# Designing a minibinder against a cyanobacterial restriction endonuclease domain-containing protein

The target is a restriction endonuclease domain-containing protein from Cyanophyceae, possibly a single domain of it. Its binding site spans strands rich in aromatic side chains and loops carrying aromatic, polar and charged groups.

Target sequence: MVLWPLKNCPEYWFKVLQTFGLEYPNYKMLAQAKSGNRYIVWYPDSLGIDVGQEVLIDFNDDSWRTIDNPRNGKKSDIAKVSKVN

Starting minibinder, 69 residues: MSESDKKRAKRIREKFEQYKDDFRPVLKKAGLDVDDLGEDIHASIGLGNVEEAQEIMREIEELLRKSQS

Modelled complex:
Amino acid sequence: MVLWPLKNCPEYWFKVLQTFGLEYPNYKMLAQAKSGNRYIVWYPDSLGIDVGQEVLIDFNDDSWRTIDNPRNGKKSDIAKVSKVN
Amino acid sequence: MSESDKKRAKRIREKFEQYKDDFRPVLKKAGLDVDDLGEDIHASIGLGNVEEAQEIMREIEELLRKSQS
Repeated sequence: MVLWPLKNCPEYWFKVLQTFGLEYPNYKMLAQAKSGNRYIVWYPDSLGIDVGQEVLIDFNDDSWRTIDNPRNGKKSDIAKVSKVN
Repeated sequence: MSESDKKRAKRIREKFEQYKDDFRPVLKKAGLDVDDLGEDIHASIGLGNVEEAQEIMREIEELLRKSQS
């Protein structure tokens, strides 16, 4: 059975550096890649994330697609991303 | 992204994934993690910053060339 490439869905861990709560209609967080690069991420669904934890972000279709909080299984689509230098 | 930028992004992603396992030992010798660079490539492409992704790929290719000389 060939599992690759049933779905090309690269996923990467990001560390939650800060949460900003709800900026209607989206929640907002500051996330850091393993490289140290930082991104502001807006998402419409509550994730219950805490500063210092890691979340999994899915890059399907060459896009920032979803955030998964592995601690509680909550997921959200991503509405917008901005790189912070 | 423009149609031209989408084609470039696809080429960068495909080349990276095709040669990732060949890049891994070269990058490790330089103190770099290929999966961390993959994260940056995908994050850059996802923001439409194809030039940044291409720059990362060029740096990987330069390290590979140095390791083969």

The binder's second helix lies across target Tyr12, Phe14, Tyr39, Phe59 and Trp64, while its first and third helices reach target Asp62 and Lys83, respectively. Every structure and every effect on binding described here comes from computation, not experiment. Each trial alters the running best, initially the starting design, and its changes are kept only if the variant outperforms it in silico.

## The second helix and its flanking salt bridges

What does R13S+E39R do? Binder Arg13 forms a salt bridge with target Asp62, while binder Glu39 rests on target Tyr12, Phe14 and Ala33 and hydrogen-bonds to the backbone of target Lys34. The pair is predicted to impair binding severely. No reliable bound arrangement emerges. Losing the salt bridge or placing a positive charge near target Lys34 could be responsible.

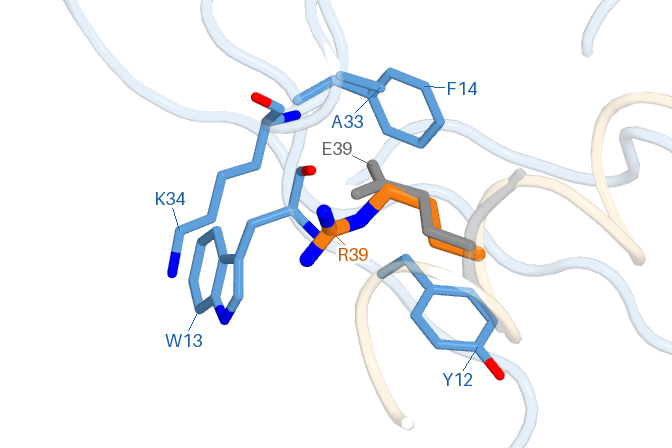
E39R beside target Tyr12, Trp13, Phe14, Ala33 and Lys34, with the old side chain gray, the new one orange and target residues blue. Dashes in these pictures mark polar contacts in a single prediction; the description keeps to bonds found in a majority of the models.

How does E39W+D40V+H42Y fare? Alongside binder Glu39, Asp40 hydrogen-bonds to target Ser35 and Asn37, and binder His42 touches target Pro10, Tyr12 and Phe59. The result is a large predicted loss, with the binder's placement uncertain. Valine cannot make aspartate's side-chain hydrogen bonds and tryptophan may be too bulky, but the effects cannot be separated.

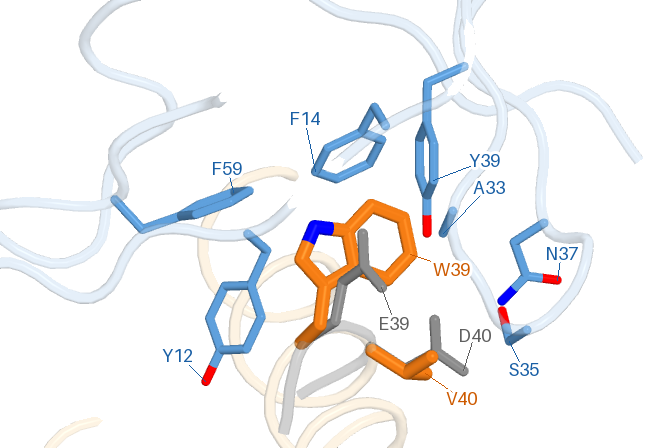
E39W+D40V overlaid on the earlier design's pose, near target Tyr12, Phe14, Ser35 and Asn37.

What happens with L47F alone? Binder Leu47 sits against target Tyr39 and Val81. The variant underperforms badly in silico, and its contacts cannot be established. Both side chains are hydrophobic, so the rigid ring's size or shape is the likely problem.

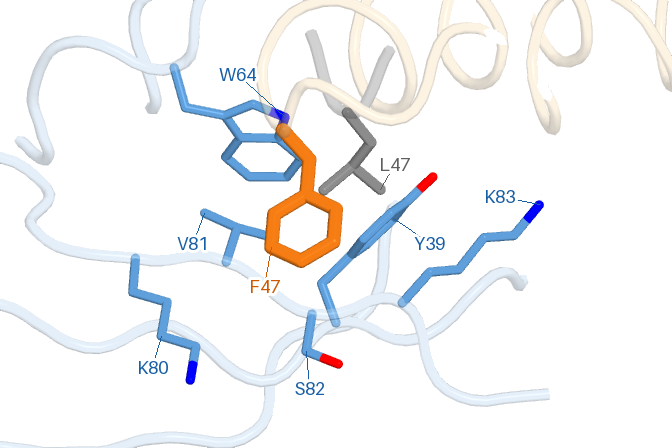
L47F near target Tyr39, Trp64, Val81 and Lys83.

What about E39P+E52N? Binder Glu39 lies against target Tyr12, Phe14 and Ala33, and binder Glu52 forms a salt bridge with target Lys83. A large predicted loss follows, leaving no trustworthy complex to inspect. Proline may distort the helix, and neutral asparagine cannot preserve the charge pair.

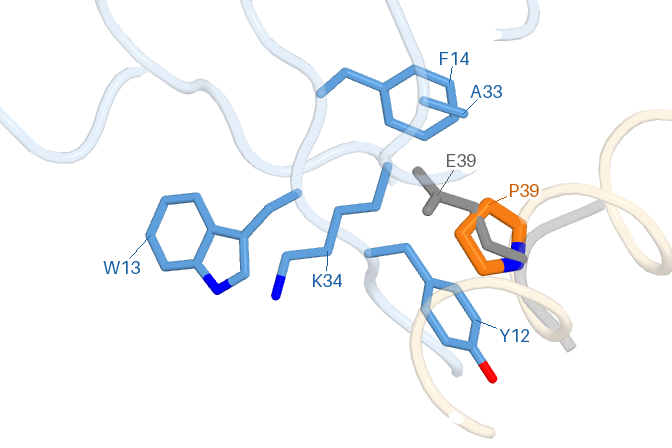
E39P beside target Tyr12, Phe14, Ala33 and Lys34.

What follows from G46H? Binder Gly46 only grazes target Asp62, Ser63 and Trp64. Histidine is predicted to impair binding greatly and yields no dependable complex. Glycine's lack of a side chain may be what lets the helix approach this loop.

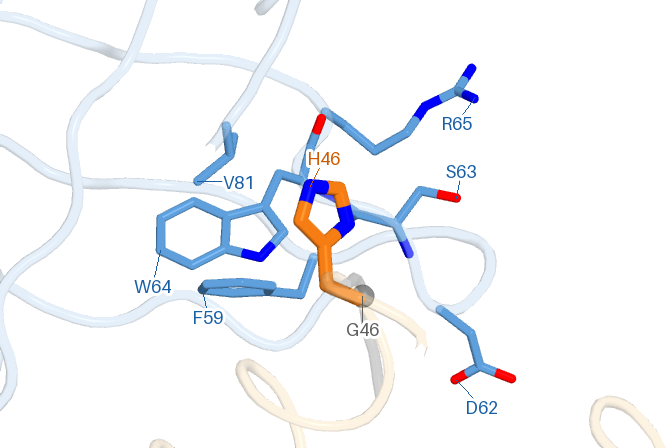
G46H overlaid on the earlier design's pose, near target Asp62, Ser63 and Trp64.

How does E17L+D36L+E52K compare? Binder Glu17 brushes target Tyr12, binder Asp36 leans on target Lys34, and binder Glu52 pairs with target Lys83. This variant underperforms in silico, and its docking is unresolved. One plausible cause is electrostatic: two acids near target lysines disappear, and one becomes a positive charge.

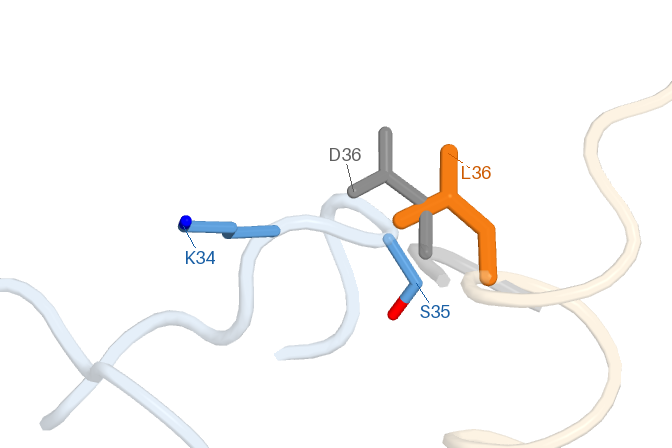
D36L beside target Lys34 and Ser35.

What is the effect of R13Q+E39D? Binder Arg13 pairs with target Asp62, and binder Glu39 reaches past target Tyr12 and Phe14 to the Lys34 backbone. The predicted loss is large, with no clear binding geometry. Glutamine gives up the salt bridge, while aspartate keeps its charge on a shorter arm; either could matter.

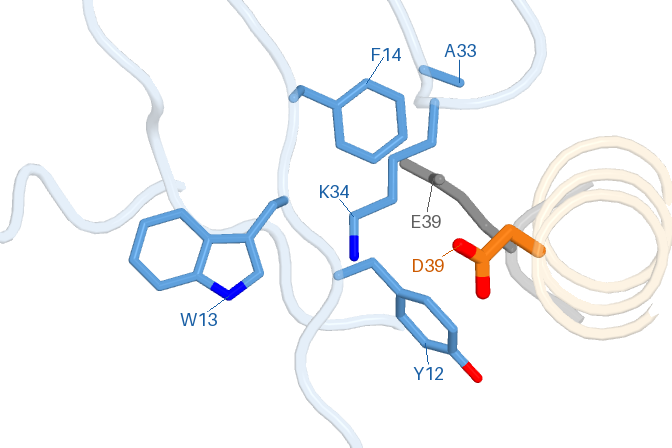
E39D near target Tyr12, Trp13, Phe14 and Lys34.

How does G46R behave? It replaces the binder glycine that skims target Asp62, Ser63 and Trp64. The change is predicted to impair binding severely, and the binder finds no reliable position. Arginine could in principle pair with target Asp62, so this result, together with histidine's, suggests a shortage of room.

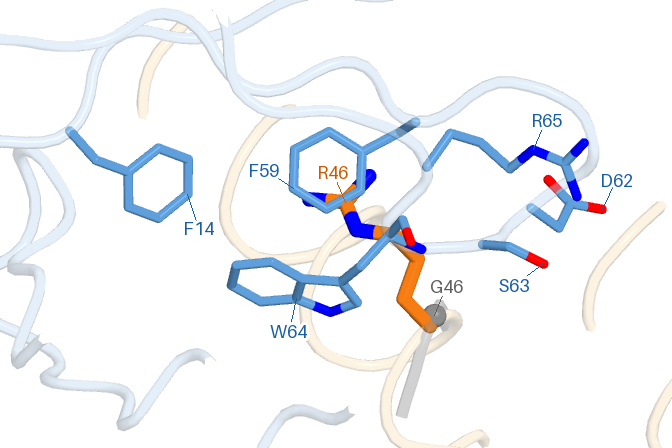
G46R overlaid on the earlier design's pose, near target Phe59, Asp62, Ser63 and Trp64.

## The aromatic surface from target Tyr12 to Trp64

What comes of G38Y+E39L+A43V? Binder Gly38 has only glancing contact with target Tyr12, on which binder Glu39 rests. Binder Ala43 nestles among target Tyr39, Phe59 and Trp64, and its backbone hydrogen-bonds to that tryptophan. The trio underperforms by a wide margin in silico, with its contacts undetermined. Enlarging two very small residues may hold the helix off the surface, though no single change can be blamed.

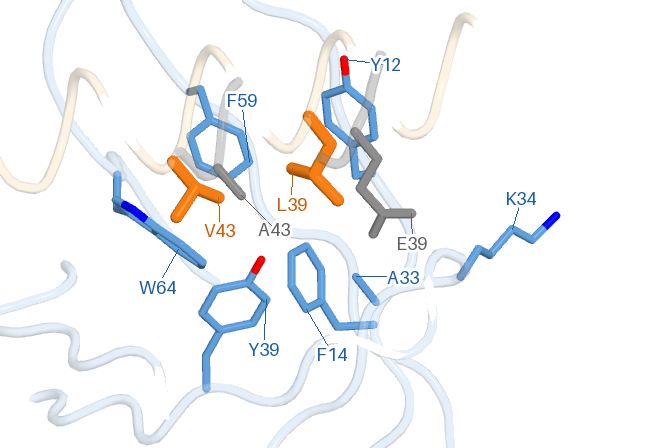
E39L+A43V among target Tyr12, Phe14, Tyr39, Phe59 and Trp64.

Where does H42A+I45L lead? Binder His42 contacts target Pro10, Tyr12 and Phe59, and binder Ile45 lies against target Asp62. Predicted binding is essentially unchanged, so the starting design remains the running best. Binder Ala42 still touches target Tyr12 and Phe59 but not Pro10, binder Leu45 keeps the contact with target Asp62, and binder Ala43 loses touch with target Phe59. Both altered positions appear to allow some latitude.

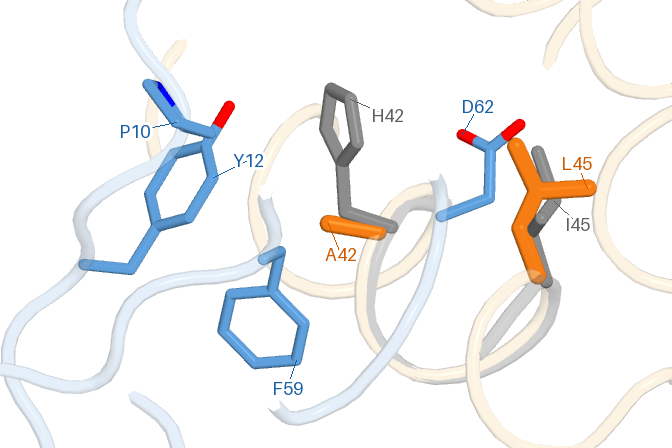
H42A+I45L with target Pro10, Tyr12, Phe59 and Asp62.

What does E39I+L47E bring? Binder Glu39 covers target Tyr12, Phe14 and Ala33, while binder Leu47 covers target Tyr39 and Val81. It brings a large predicted loss and no credible bound structure. Putting a charge on leucine's hydrophobic patch is a likely cost, although isoleucine's share is unknown.

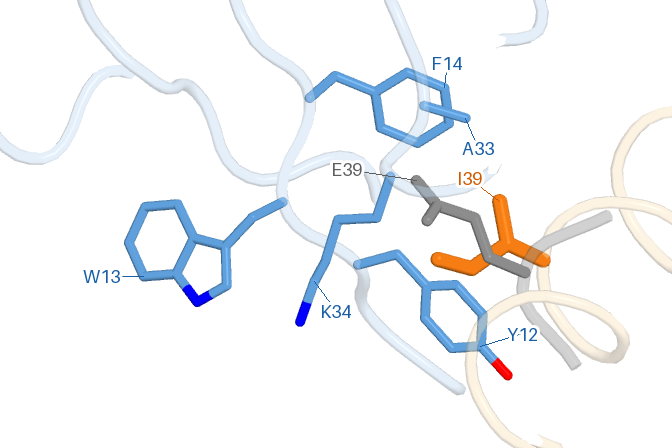
E39I beside target Tyr12, Phe14 and Ala33.

How does E39Y fare alone? Binder Glu39 combines contact with target Tyr12, Phe14 and Ala33 and a hydrogen bond to the target's Lys34 backbone. Tyrosine is predicted to impair binding, and where it would sit is unclear. Despite the aromatic neighbors, a broad ring may not fit here.

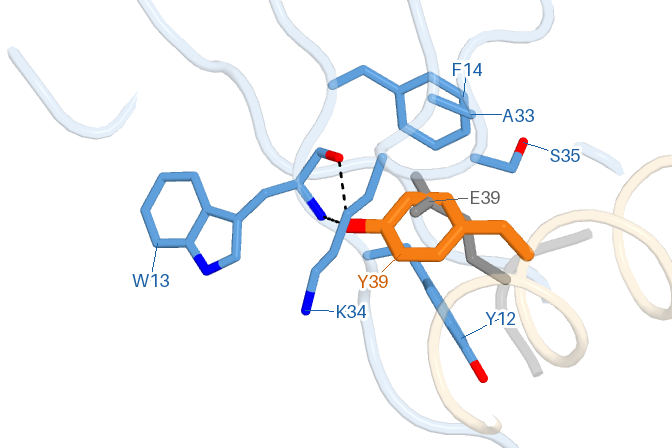
E39Y near target Tyr12, Trp13, Phe14, Ala33 and Lys34.

And E39V alone? It replaces the same binder glutamate, which touches target Tyr12, Phe14, Ala33 and the Lys34 backbone. The outcome is a predicted gain, and the variant becomes the running best. Binder Val39 keeps the packing but lacks the hydrogen bond, and binder Asp36 now also touches target Ser35. A compact, uncharged side chain may cover this largely nonpolar patch without the cost of stripping water from a carboxylate.

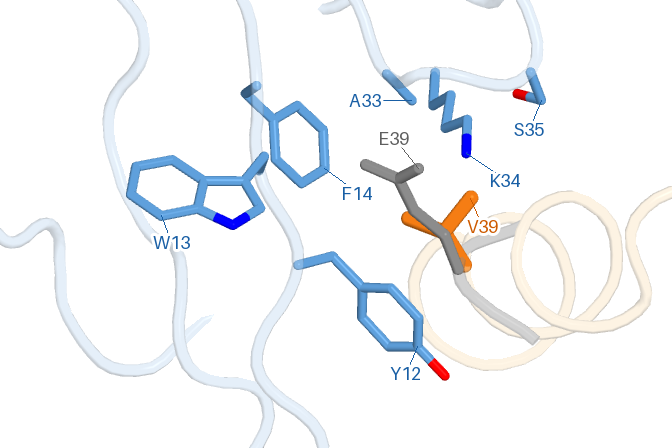
E39V near target Tyr12, Phe14, Ala33, Lys34 and Ser35.

What happens when G38W+I45N+L47W is added? Binder Gly38 just skims target Tyr12, binder Ile45 meets target Asp62, and binder Leu47 rests on target Tyr39 and Val81. The variant greatly underperforms the running best in silico and cannot be placed reliably. Two tryptophans may crowd the interface, consistent with the earlier L47F result, but their roles and asparagine's are not isolated.

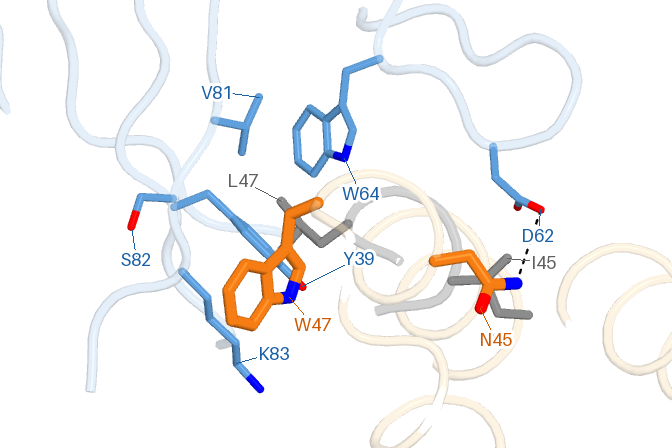
L47W+I45N near target Tyr39, Asp62, Trp64, Val81 and Lys83.

What does V39Q+H42Y+S69N do? Binder Val39 sits on target Tyr12, Phe14 and Ala33, binder His42 on target Pro10, Tyr12 and Phe59, and the binder's terminal Ser69 has no lasting target contact. The combination is predicted to improve binding greatly, and all three changes are carried forward.

Binder Gln39 retains the packing and hydrogen-bonds to the backbones of target Trp13 and Lys34. Binder Tyr42 keeps histidine's partners, binder Asn69 makes no regular contact, and binder Asp36 lets go of target Ser35. Glutamine's neutral amide can both donate and accept hydrogen bonds, which may suit the exposed backbone, while tyrosine may cover its patch more fully. The credit belongs to the changes as a group.

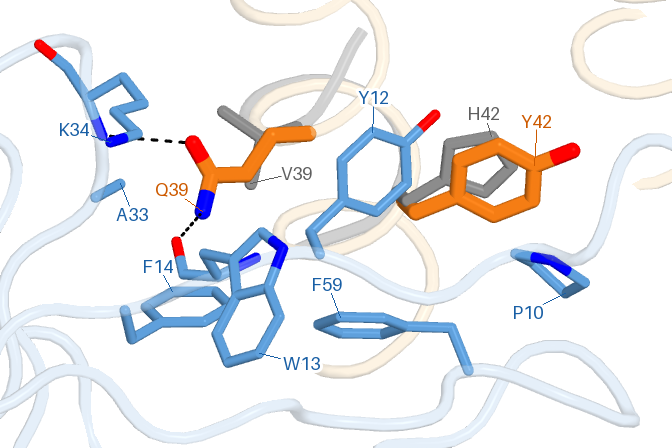
V39Q+H42Y with target Pro10, Tyr12, Trp13, Phe14, Lys34 and Phe59.

## The polar rim and its surroundings

How does E17N+D36E+D40N compare? Binder Glu17 now lightly brushes target Asn8, binder Asp36 touches target Lys34, and binder Asp40 hydrogen-bonds to target Ser35 and Asn37. There is a large predicted loss, and the bound geometry becomes uncertain. The changes are chemically modest, which suggests that this rim is sensitive to side-chain length or charge.

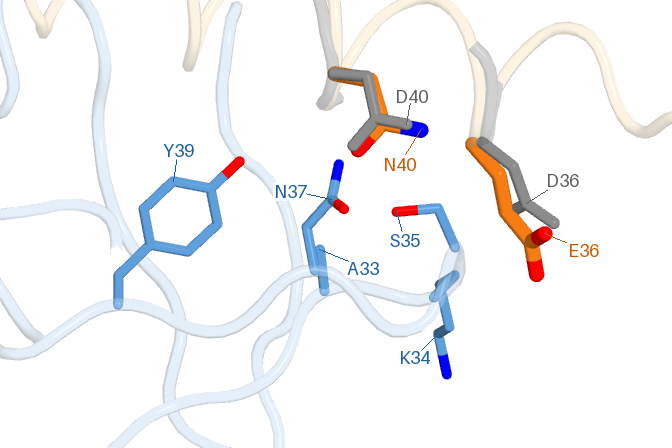
D40N+D36E overlaid on the earlier design's pose, near target Lys34, Ser35 and Asn37.

What is the effect of Q18E+I60M? Neither Gln18, in the binder's first helix, nor Ile60, in its third, touches the target consistently. The pair outperforms the running best in silico and is kept. The new residues also lack stable target contacts, so the interface does not explain this predicted gain.

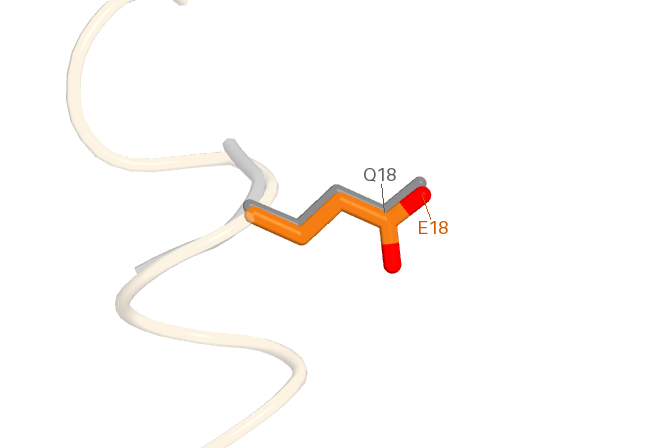
Q18E on the binder, with no target residue close enough to be drawn.

What follows from D40E+A43F+L47F? Binder Asp40 hydrogen-bonds to target Ser35 and Asn37, binder Ala43 fits among target Tyr39, Phe59 and Trp64, and binder Leu47 now meets target Lys83 as well as Tyr39 and Val81. The variant is predicted to impair binding severely, gives no convincing complex, and is dropped. L47F alone already causes a large predicted loss in the starting design, and a ring in alanine's small space probably adds crowding.

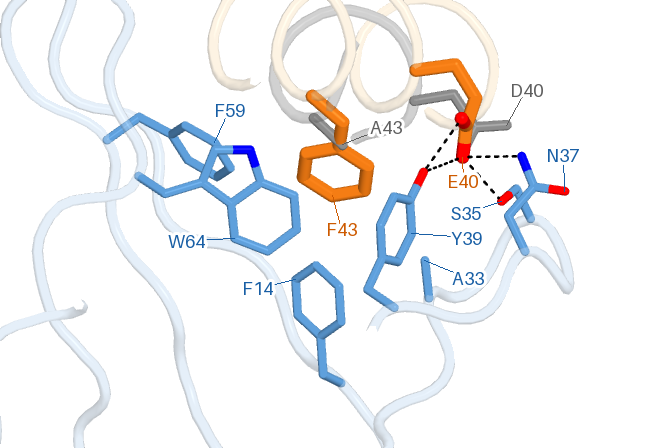
A43F+D40E near target Ser35, Asn37, Tyr39, Phe59 and Trp64.

## The whole interface

The best design overall is the starting design with Q18E+E39Q+H42Y+I60M+S69N. It far outperforms the start in silico, and its interface is predicted with confidence.

Final sequence: MSESDKKRAKRIREKFEEYKDDFRPVLKKAGLDVDDLGQDIYASIGLGNVEEAQEIMREMEELLRKSQN

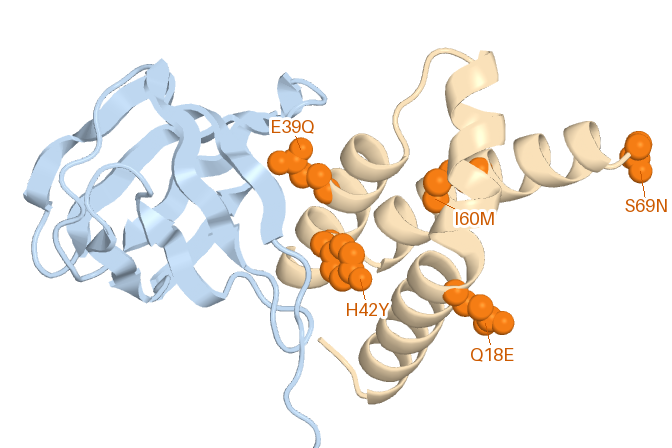
The whole final complex, with the target pale blue, the binder pale orange and side chains that differ from the start shown as orange spheres.

The predictions favor a binder whose second helix lies close against the target's aromatic surface. At binder position 39 they favor an uncharged side chain of modest size on target Tyr12, Phe14 and Ala33. Valine gives a predicted gain by itself, and glutamine, which also hydrogen-bonds to the target backbone, belongs to the best combination along with binder Tyr42. Small binder residues, Ala43 and Gly46, face target Trp64 and its neighbors, while aliphatic binder Leu47 covers target Tyr39 and Val81. Binder positions 42 and 45 seem more adaptable.

Around this core, the favored designs keep binder Asp36 against target Lys34, binder Asp40 bonded to target Ser35 and Asn37, and salt bridges from binder Arg13 to target Asp62 and from binder Glu52 to target Lys83. These binder residues are only ever changed alongside others, so their individual importance is an inference.

The clearest things to avoid, on these predictions, are a large side chain at binder position 46 and an aromatic ring at 39 or 47. Combined changes also argue, less directly, against enlarging binder Gly38 or Ala43, putting a charge at position 47, or removing the charges around the rim.